The surface this binder covers, on an ATP-binding cassette domain-containing protein from Actinomycetes, is a largely hydrophobic patch of helices and loops with charged residues around its rim. The binder is a 72-residue minibinder, with a long N-terminal loop ahead of three helices. All structures and binding outcomes here are predicted, not measured.

Target sequence: MTFAYSEDDPPVFTDLSMRFPREGLVALQAPNGSGKSTLVELVSGYLRPGAGRVLVCGHDASSPRARPWRRVVRTRPALYPAMSVYDHLAFSSQLAGSRLHGVLERAGRYRLADWLDTRADELSSGTERKLWLLMCTLGNFDVVMLDEPFIALDDQARAELNREMCQWREEGRLVVVAAHGSPDGFQPTTTLRLPAPRATEKEKKE

Starting binder: MRRRRGRRTFRFNPANPNPVDIFRNIVEFAKEDGDPAATLADFRYRLEGLRDYLTDEEFDAIMAAAERVLSE

Backbone model:
């Protein structure tokens, strides 16, 4: 396991302490209002806990040293509307230090080849999601957290995502899918659950 | 009424190695084209999605460049 949450005094989710396995496919079940978005942003290093720590591959999630090993695919695609599919893949490949030809091969498996010259603001929700998934999962990483990644995907794209996640697992990586329930066709090796939210205990410490 | 100057597509220049220049050009293009993603808040949100590819120095410089373009 390369991802850990504070062990002795879990601070952010009132009494929450959670440990992820070092590798595998994890279903993180997150009931409505359980703090799924907050957990995703703590793991991404965007948010810092008030007390305790969030560790990613042994590094504090807010540390630059966590970034090479971590990927986060947020639910809302954050594309540049006037930029083509090809140009999104090209510039993100350069940022990630990935070879564009390999990224374009992945794009072909998601059936993006016919859309390479299309602007992002002209894409269907499903095509937009496929482009976003690729852009967020470039380079070498040990852990990826995917937030509701199956939304808007058709059966073909869902199958390709499942195959890719299985490949990452076989390569010894940790794949975490955060969702409200179990997605069809996703066969996790471990299931973890966020508890229902009750934040009143934290307010007592002030 | 919609503008009909043709749907211009931003072209990424792969010879440009500097992330700050890449993102500055994206913001300049979006601003000139009336792109609804040109606000600083929307740009920051989009950039956070790629955070793991950027150093703190690169991220801060990109945000400063975007702020300058959008404030002009």
């Amino acid at each position: 396991m390369t991802f850990a949450y504070s062990e002795d005094d879990p601070p952010v989710f009132t009494d929450l302490s959670m440990r992820f396995p070092r590798e595998g496919l994890v279903a993180l079940q997150a009931p409505n209002g359980s703090g799924k978005s907050t957990l995703v942003e703590l793991v991404s290093g965007y948010l810092r806990p008030g007390a305790g720590r969030v560790l990613v591959c042994g590094h504090d999630a807010s540390s630059p040293r966590a970034r090479p090993w971590r990927r986060v695919v947020r639910t809302r695609p954050a594309l540049y509307p006037a930029m083509s599919v090809y140009d999104h893949l090209a510039f993100s490949s350069q940022l990630a230090g990935s070879r564009l030809h390999g990224v374009l091969e992945r794009a072909g498996r998601y059936r993006l080849a016919d859309w390479l010259d299309t602007r992002a603001d002209e894409l269907s929700s499903g095509t937009e999601r496929k482009l976003w998934l690729l852009m967020c999962t470039l380079g070498n990483f040990d852990v990826v957290m995917l937030d509701e990644p199956f939304i808007a995907l058709d059966d073909q794209a869902r199958a390709e995502l499942n195959r890719e996640m299985c490949q990452w697992r076989e390569e010894g990586r940790l794949v975490v899918v955060a969702a409200h329930g179990s997605p069809d066709g996703f066969q996790p090796t471990t299931t973890l659950r966020l508890p229902a939210p009750r934040a009143t205990e934290k307010e007592k410490k002030e | 009424m919609r503008r009909r100057r043709g749907r211009r597509t931003f072209r990424f220049n792969p010879a440009n190695p500097n992330p700050v220049d890449i993102f500055r050009n994206i913001v300049e293009f979006a601003k000139e084209d009336g792109d609804p993603a040109a606000t600083l808040a929307d740009f920051r949100y989009r950039l956070e999605g790629l955070r793991d590819y950027l150093t703190d120095e690169e991220f801060d410089a990109i945000m400063a460049a975007a702020e300058r373009v959008l404030s002009e």

Each step makes changes to the parent sequence, meaning the best binder so far, and is compared with it.

Step 1 makes Asn16Leu and Phe23Tyr, and the variant's predicted binding outperforms the parent sequence. Loop residue 16 keeps its backbone hydrogen bond to target Gln94, and the helix 1 ring at 23 still rests against target Tyr80, Phe91 and Leu95. These unchanged contacts do not explain the gain. Both changes carry forward.

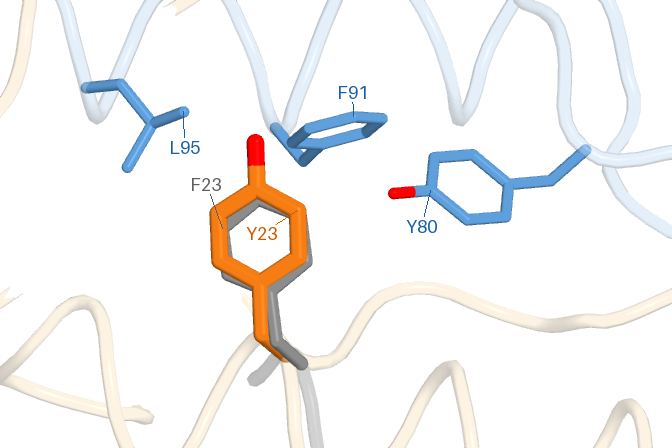
Phe23Tyr beside target Tyr80, Phe91 and Leu95, with the old side chain gray, the new one orange and target residues blue. Dashes in these pictures mark polar contacts in a single prediction; the discussion ignores those that don't recur across predictions.

In step 2, the binder bearing Arg7Ala, Ile26Val and Phe29Leu is predicted to engage the target far less tightly than the parent sequence does. Ala7 gives up salt bridges to target Asp121 and Glu122. In helix 1, the shorter Val26 no longer reaches target Phe91, while Leu29 stays against target Ala82. The binder shifts and its loop loses backbone hydrogen bonds. The changes are dropped.

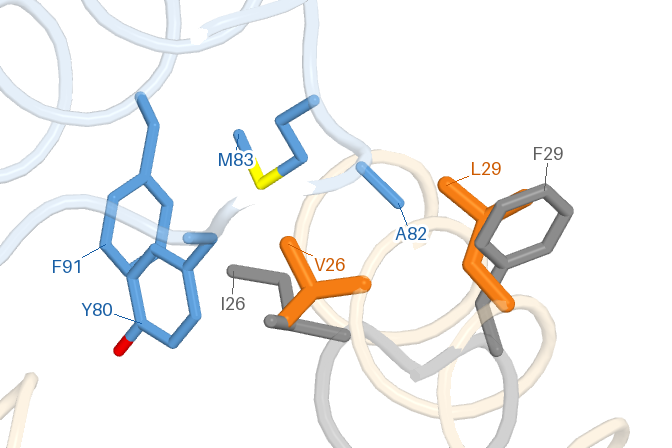
Ile26Val and Phe29Leu with target Tyr80, Ala82, Met83 and Phe91.

Step 3, Tyr23His with Tyr53His: a large predicted regression from the parent sequence, which stands. His23 retains only target Phe91. In helix 2, His53 still lies against target Arg71, Leu95 and Ala96 but lacks tyrosine's hydrogen bonds to the target backbone at Met135, Cys136 and Leu138, probably because it is too short.

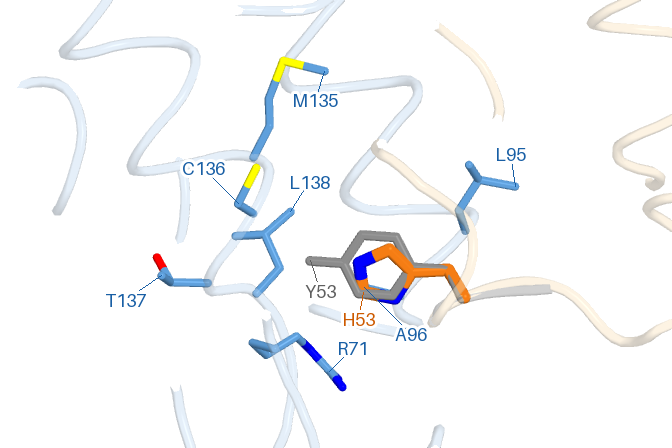
Tyr53His with target Arg71, Leu95, Ala96, Met135, Cys136 and Leu138.

In step 4, the Thr9Asp, Phe12Leu and Pro19Ile variant underperforms the parent sequence in modelled binding. Asp9 gains a salt bridge to target Arg119, and Ile19 stays on target Leu95. In the loop, however, Leu12 loses the ring's packing against target Ala90, Phe91 and Gln94, a plausible cost. None is kept.

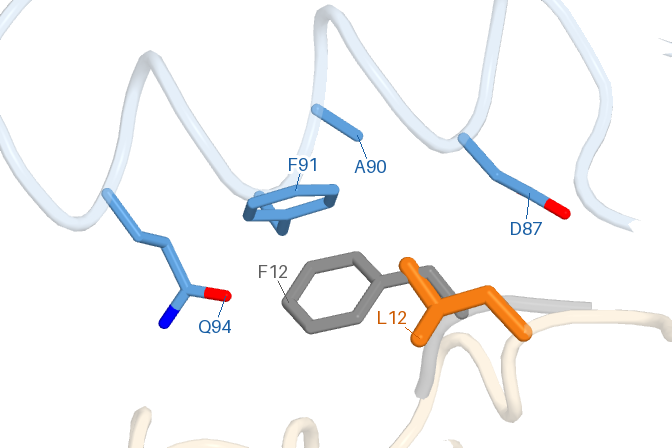
Phe12Leu with target Asp87, Ala90, Phe91 and Gln94.

In step 5, the binder bearing Arg7Glu, Asp52Leu and Asp56Lys is expected to bind less tightly than the parent sequence, and is set aside. Residue 7 loses its salt bridges, as do Asp52 (helix 2) with target Arg70 and Asp56 (helix 3) with target Arg67. Poorer charge pairing overall may be responsible.

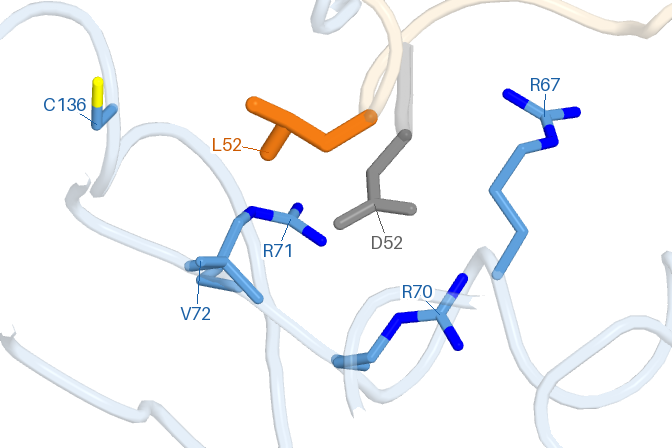
Asp52Leu with target Arg67, Arg70 and Arg71.

Step 6, Arg7Ile, Phe10Leu and Pro14Ala: a large computed regression, leaving the parent sequence in place. Ile7 and Ala14 make no lasting contact. Leu10 only grazes target Asp87, whereas phenylalanine lies on target Met83 and pairs its backbone with target Ala82. Binder Arg8 and Thr9 also release target Arg119, suggesting that the loop peels away.

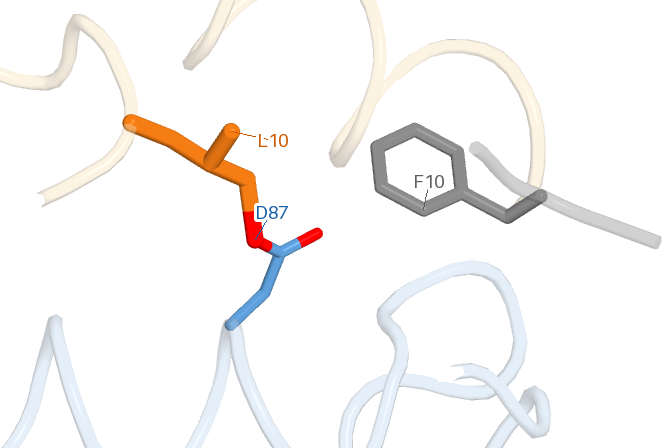
Phe10Leu near target Asp87, with the old binder superimposed on the new pose.

In step 7, the Asp35Ser, Arg46Ser and Tyr53Asp variant's predicted binding falls far below that of the parent sequence. It cannot be placed reliably on the target, so its contacts are unknown. Loop residue Asp35 is peripheral in the parent, but Arg46 and Tyr53 both pack against the target and hydrogen-bond to its backbone, roles that short side chains may not fill. The changes are discarded.

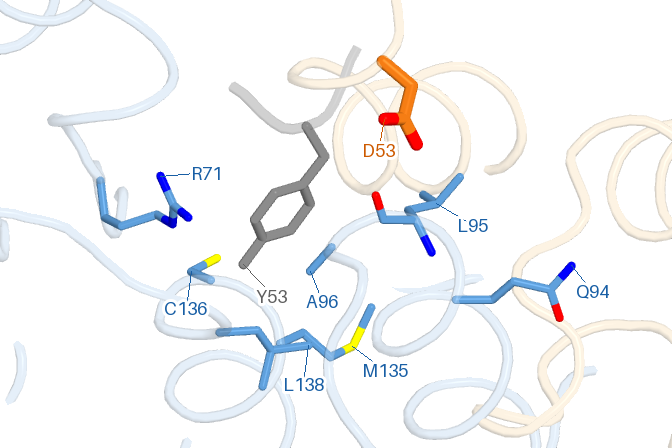
Tyr53Asp, overlaid on the parent's pose, with target Arg71, Leu95, Met135, Cys136 and Leu138.

In step 8, the binder bearing Phe12Gln, Phe43His and Arg46Asn is modelled as binding far less tightly than the parent sequence, which stays. In helix 2, His43 adds a hydrogen bond to target Tyr80, and Asn46 preserves arginine's contacts with target Ala78, Leu79 and Tyr80. Gln12 loses its hold entirely, making the missing ring the likeliest cause.

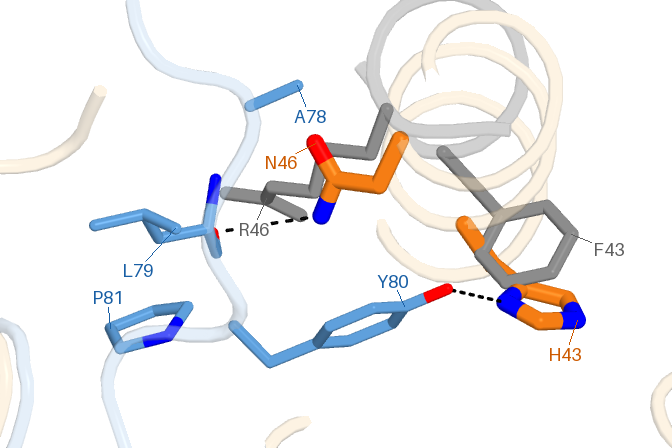
Arg46Asn and Phe43His with target Ala78, Leu79, Tyr80 and Pro81.

Step 9, Phe12Glu, Phe43Leu and Tyr45Arg: a large predicted regression from the parent sequence. Leu43 still meets target Tyr80, but Glu12 disengages, and Arg45 replaces helix 2 packing against target Arg76 and Ala78 with a positive charge beside that arginine. Lost packing and repulsion could both contribute. Nothing carries forward.

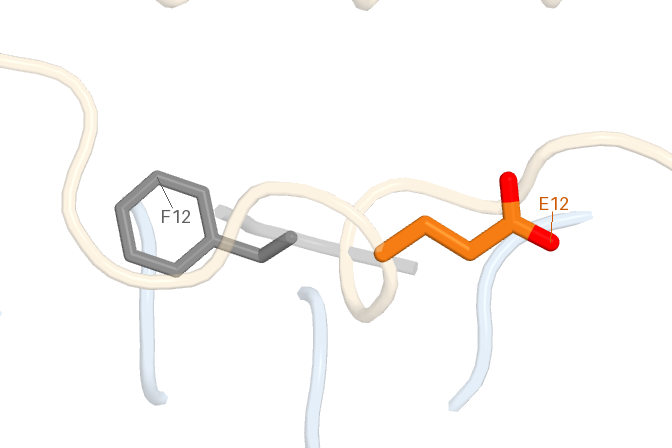
Phe12Glu, with the old binder superimposed on the new pose and no target residue near enough to draw.

In step 10, the Phe10His, Tyr23Asp and Asp33Tyr variant greatly underperforms the parent sequence in computed binding, and is dropped. The binder shifts, His10 and Asp23 lose their predecessors' contacts, and residue 33 in helix 1 remains off the target. Aspartate is probably ill suited to the hydrophobic surface around target Phe91 and Leu95.

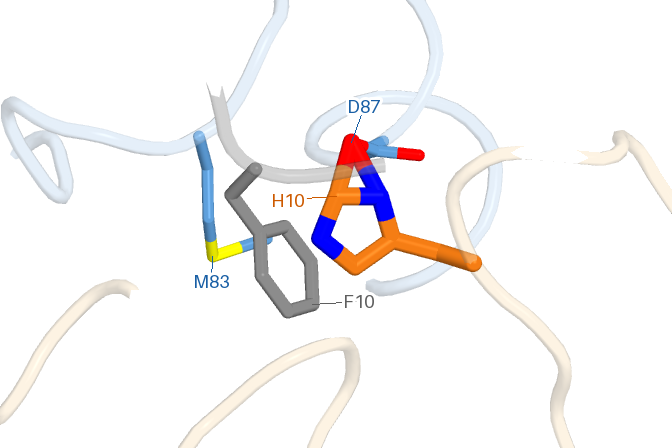
Phe10His near target Met83 and Asp87, with the old binder superimposed on the new pose.

In step 11, the binder bearing Ile26Gly, Phe29Trp and Arg46Gln is predicted to hold the target far less tightly than the parent sequence does. Glycine removes the side chain covering target Tyr80, Met83 and Phe91, and may destabilize helix 1. Trp29 only brushes target Ala82, while Gln46 keeps its packing but loses the hydrogen bond to the backbone of target Leu79. None is retained.

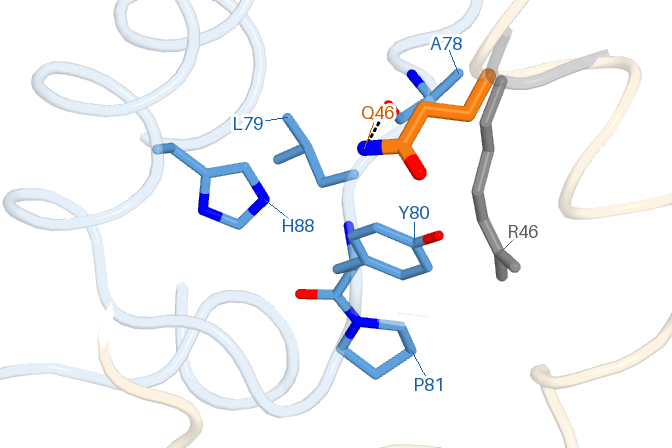
Arg46Gln with target Ala78, Leu79 and Tyr80.

Step 12, Asp33Leu with Asp52Tyr: essentially no predicted change from the parent sequence, which is kept. Leu33 hardly reaches target Ala82. Tyr52 gives up the salt bridge to target Arg70 but packs against target Arg67, Arg71, Val72 and Cys136, hydrogen-bonding to the backbones of the latter pair. The new contacts may offset the loss.

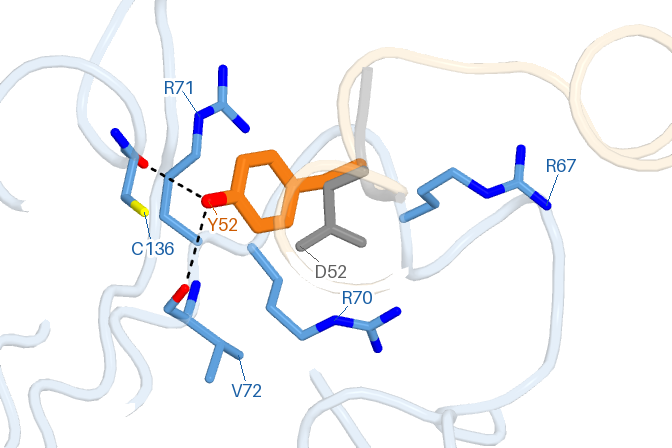
Asp52Tyr with target Arg67, Arg70, Arg71, Val72 and Cys136.

In step 13, the Arg7Asn, Phe10Tyr and Ile22Met variant's modelled binding outperforms the parent sequence. Tyr10 keeps phenylalanine's contacts and adds packing against target Ala82. In helix 1, the longer, flexible Met22 extends from target Phe91 to Gln94 and Leu95. Either could account for the gain. Asn7 forfeits arginine's salt bridges, so these appear dispensable. All three changes carry forward.

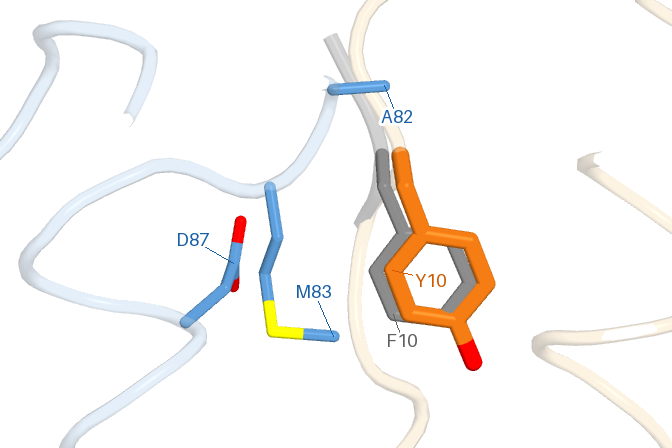
Phe10Tyr with target Ala82, Met83 and Asp87.

In step 14, the binder bearing Pro17Lys and Tyr45Phe is expected to bind about as tightly as the new parent sequence. Loop residue Lys17 merely skims target Gln94. Phe45 loses a hydrogen bond to the backbone of target Arg76 but still packs against it and target Ala78, suggesting that the hydroxyl adds little. Neither is adopted.

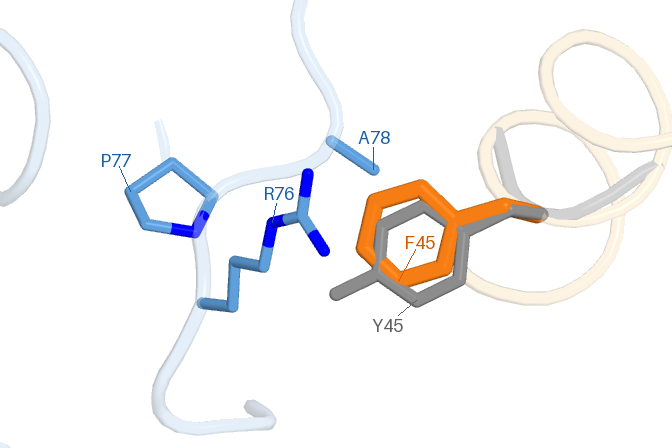
Tyr45Phe with target Arg76, Pro77 and Ala78.

Step 15, Arg11Ile with Leu50Phe: a large computed regression from the parent sequence, which stands. Ile11 touches target Asp87 but cannot form arginine's salt bridge. In helix 2, Phe50 gains target Phe91 while losing target Trp132 and Cys136. The binder shifts and its Tyr10 leaves target Ala82, perhaps through the lost charge, the added bulk or both.

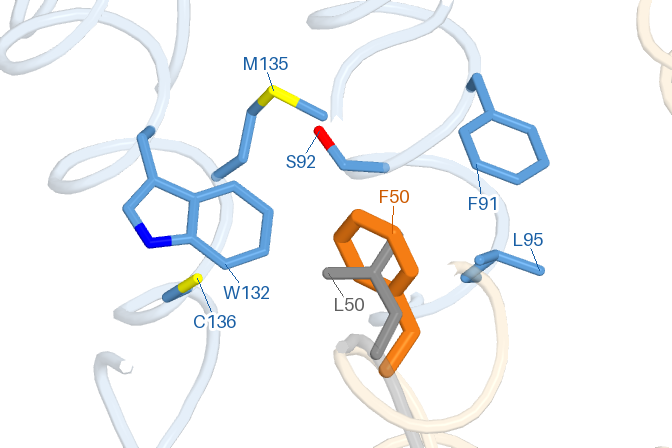
Leu50Phe with target Phe91, Leu95, Trp132, Met135 and Cys136.

In step 16, the Arg8Ile, Thr9Ser and Asp52Asn variant underperforms the parent sequence by a wide margin in predicted binding, and is discarded. Asn52 trades the salt bridge with target Arg70 for hydrogen bonds. Ile8 and Ser9 release target Arg119, and binder Tyr10 and Arg11 lose their bonds to target Ala82 and Asp87. A loosened loop seems the likelier cause.

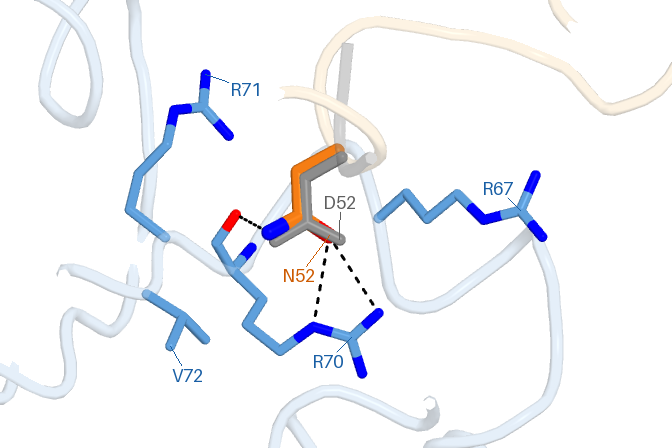
Asp52Asn with target Arg67, Arg70, Arg71 and Val72.

The best design overall comes from step 13 and carries Arg7Asn, Phe10Tyr, Asn16Leu, Ile22Met and Phe23Tyr. Its predicted binding is far better than the starting binder's, and its interface is modelled with confidence.

Final binder: MRRRRGNRTYRFNPALPNPVDMYRNIVEFAKEDGDPAATLADFRYRLEGLRDYLTDEEFDAIMAAAERVLSE

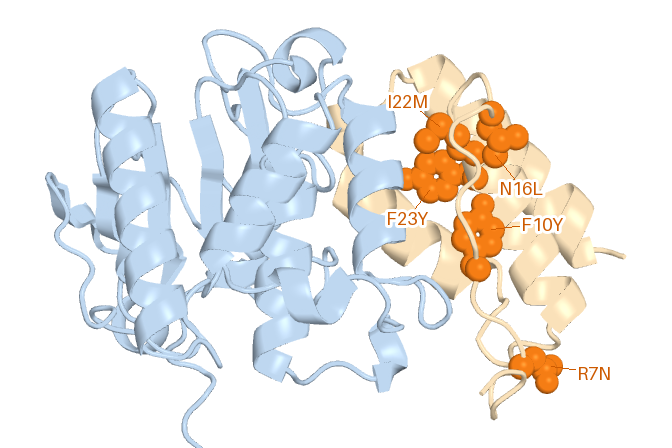
The final complex, with the target pale blue, the binder pale orange and side chains that differ from the start as orange spheres.

The predictions favor a binder that covers the hydrophobic center and keeps its loop against the target, although no change is tested alone and each position's role is inferred. In the loop, they favor tyrosine or phenylalanine at 10 on target Met83, arginine at 11 opposite target Asp87, and phenylalanine at 12 against target Ala90, Phe91 and Gln94. In helix 1, they favor methionine at 22, a large aromatic at 23 and isoleucine at 26, all around target Phe91. In helix 2, they favor a ring at 45, a hydrogen-bond donor at 46 that reaches target Leu79, leucine at 50, and tyrosine at 53 to bond with the target backbone. Position 52 accepts aspartate or tyrosine, and 7 need not be charged. The predictions disfavor smaller or charged replacements at 12, 23, 26 and 53, extra bulk at 50, positive charges facing the target's arginines, and changes that pull the loop away from target Ala82 and Arg119.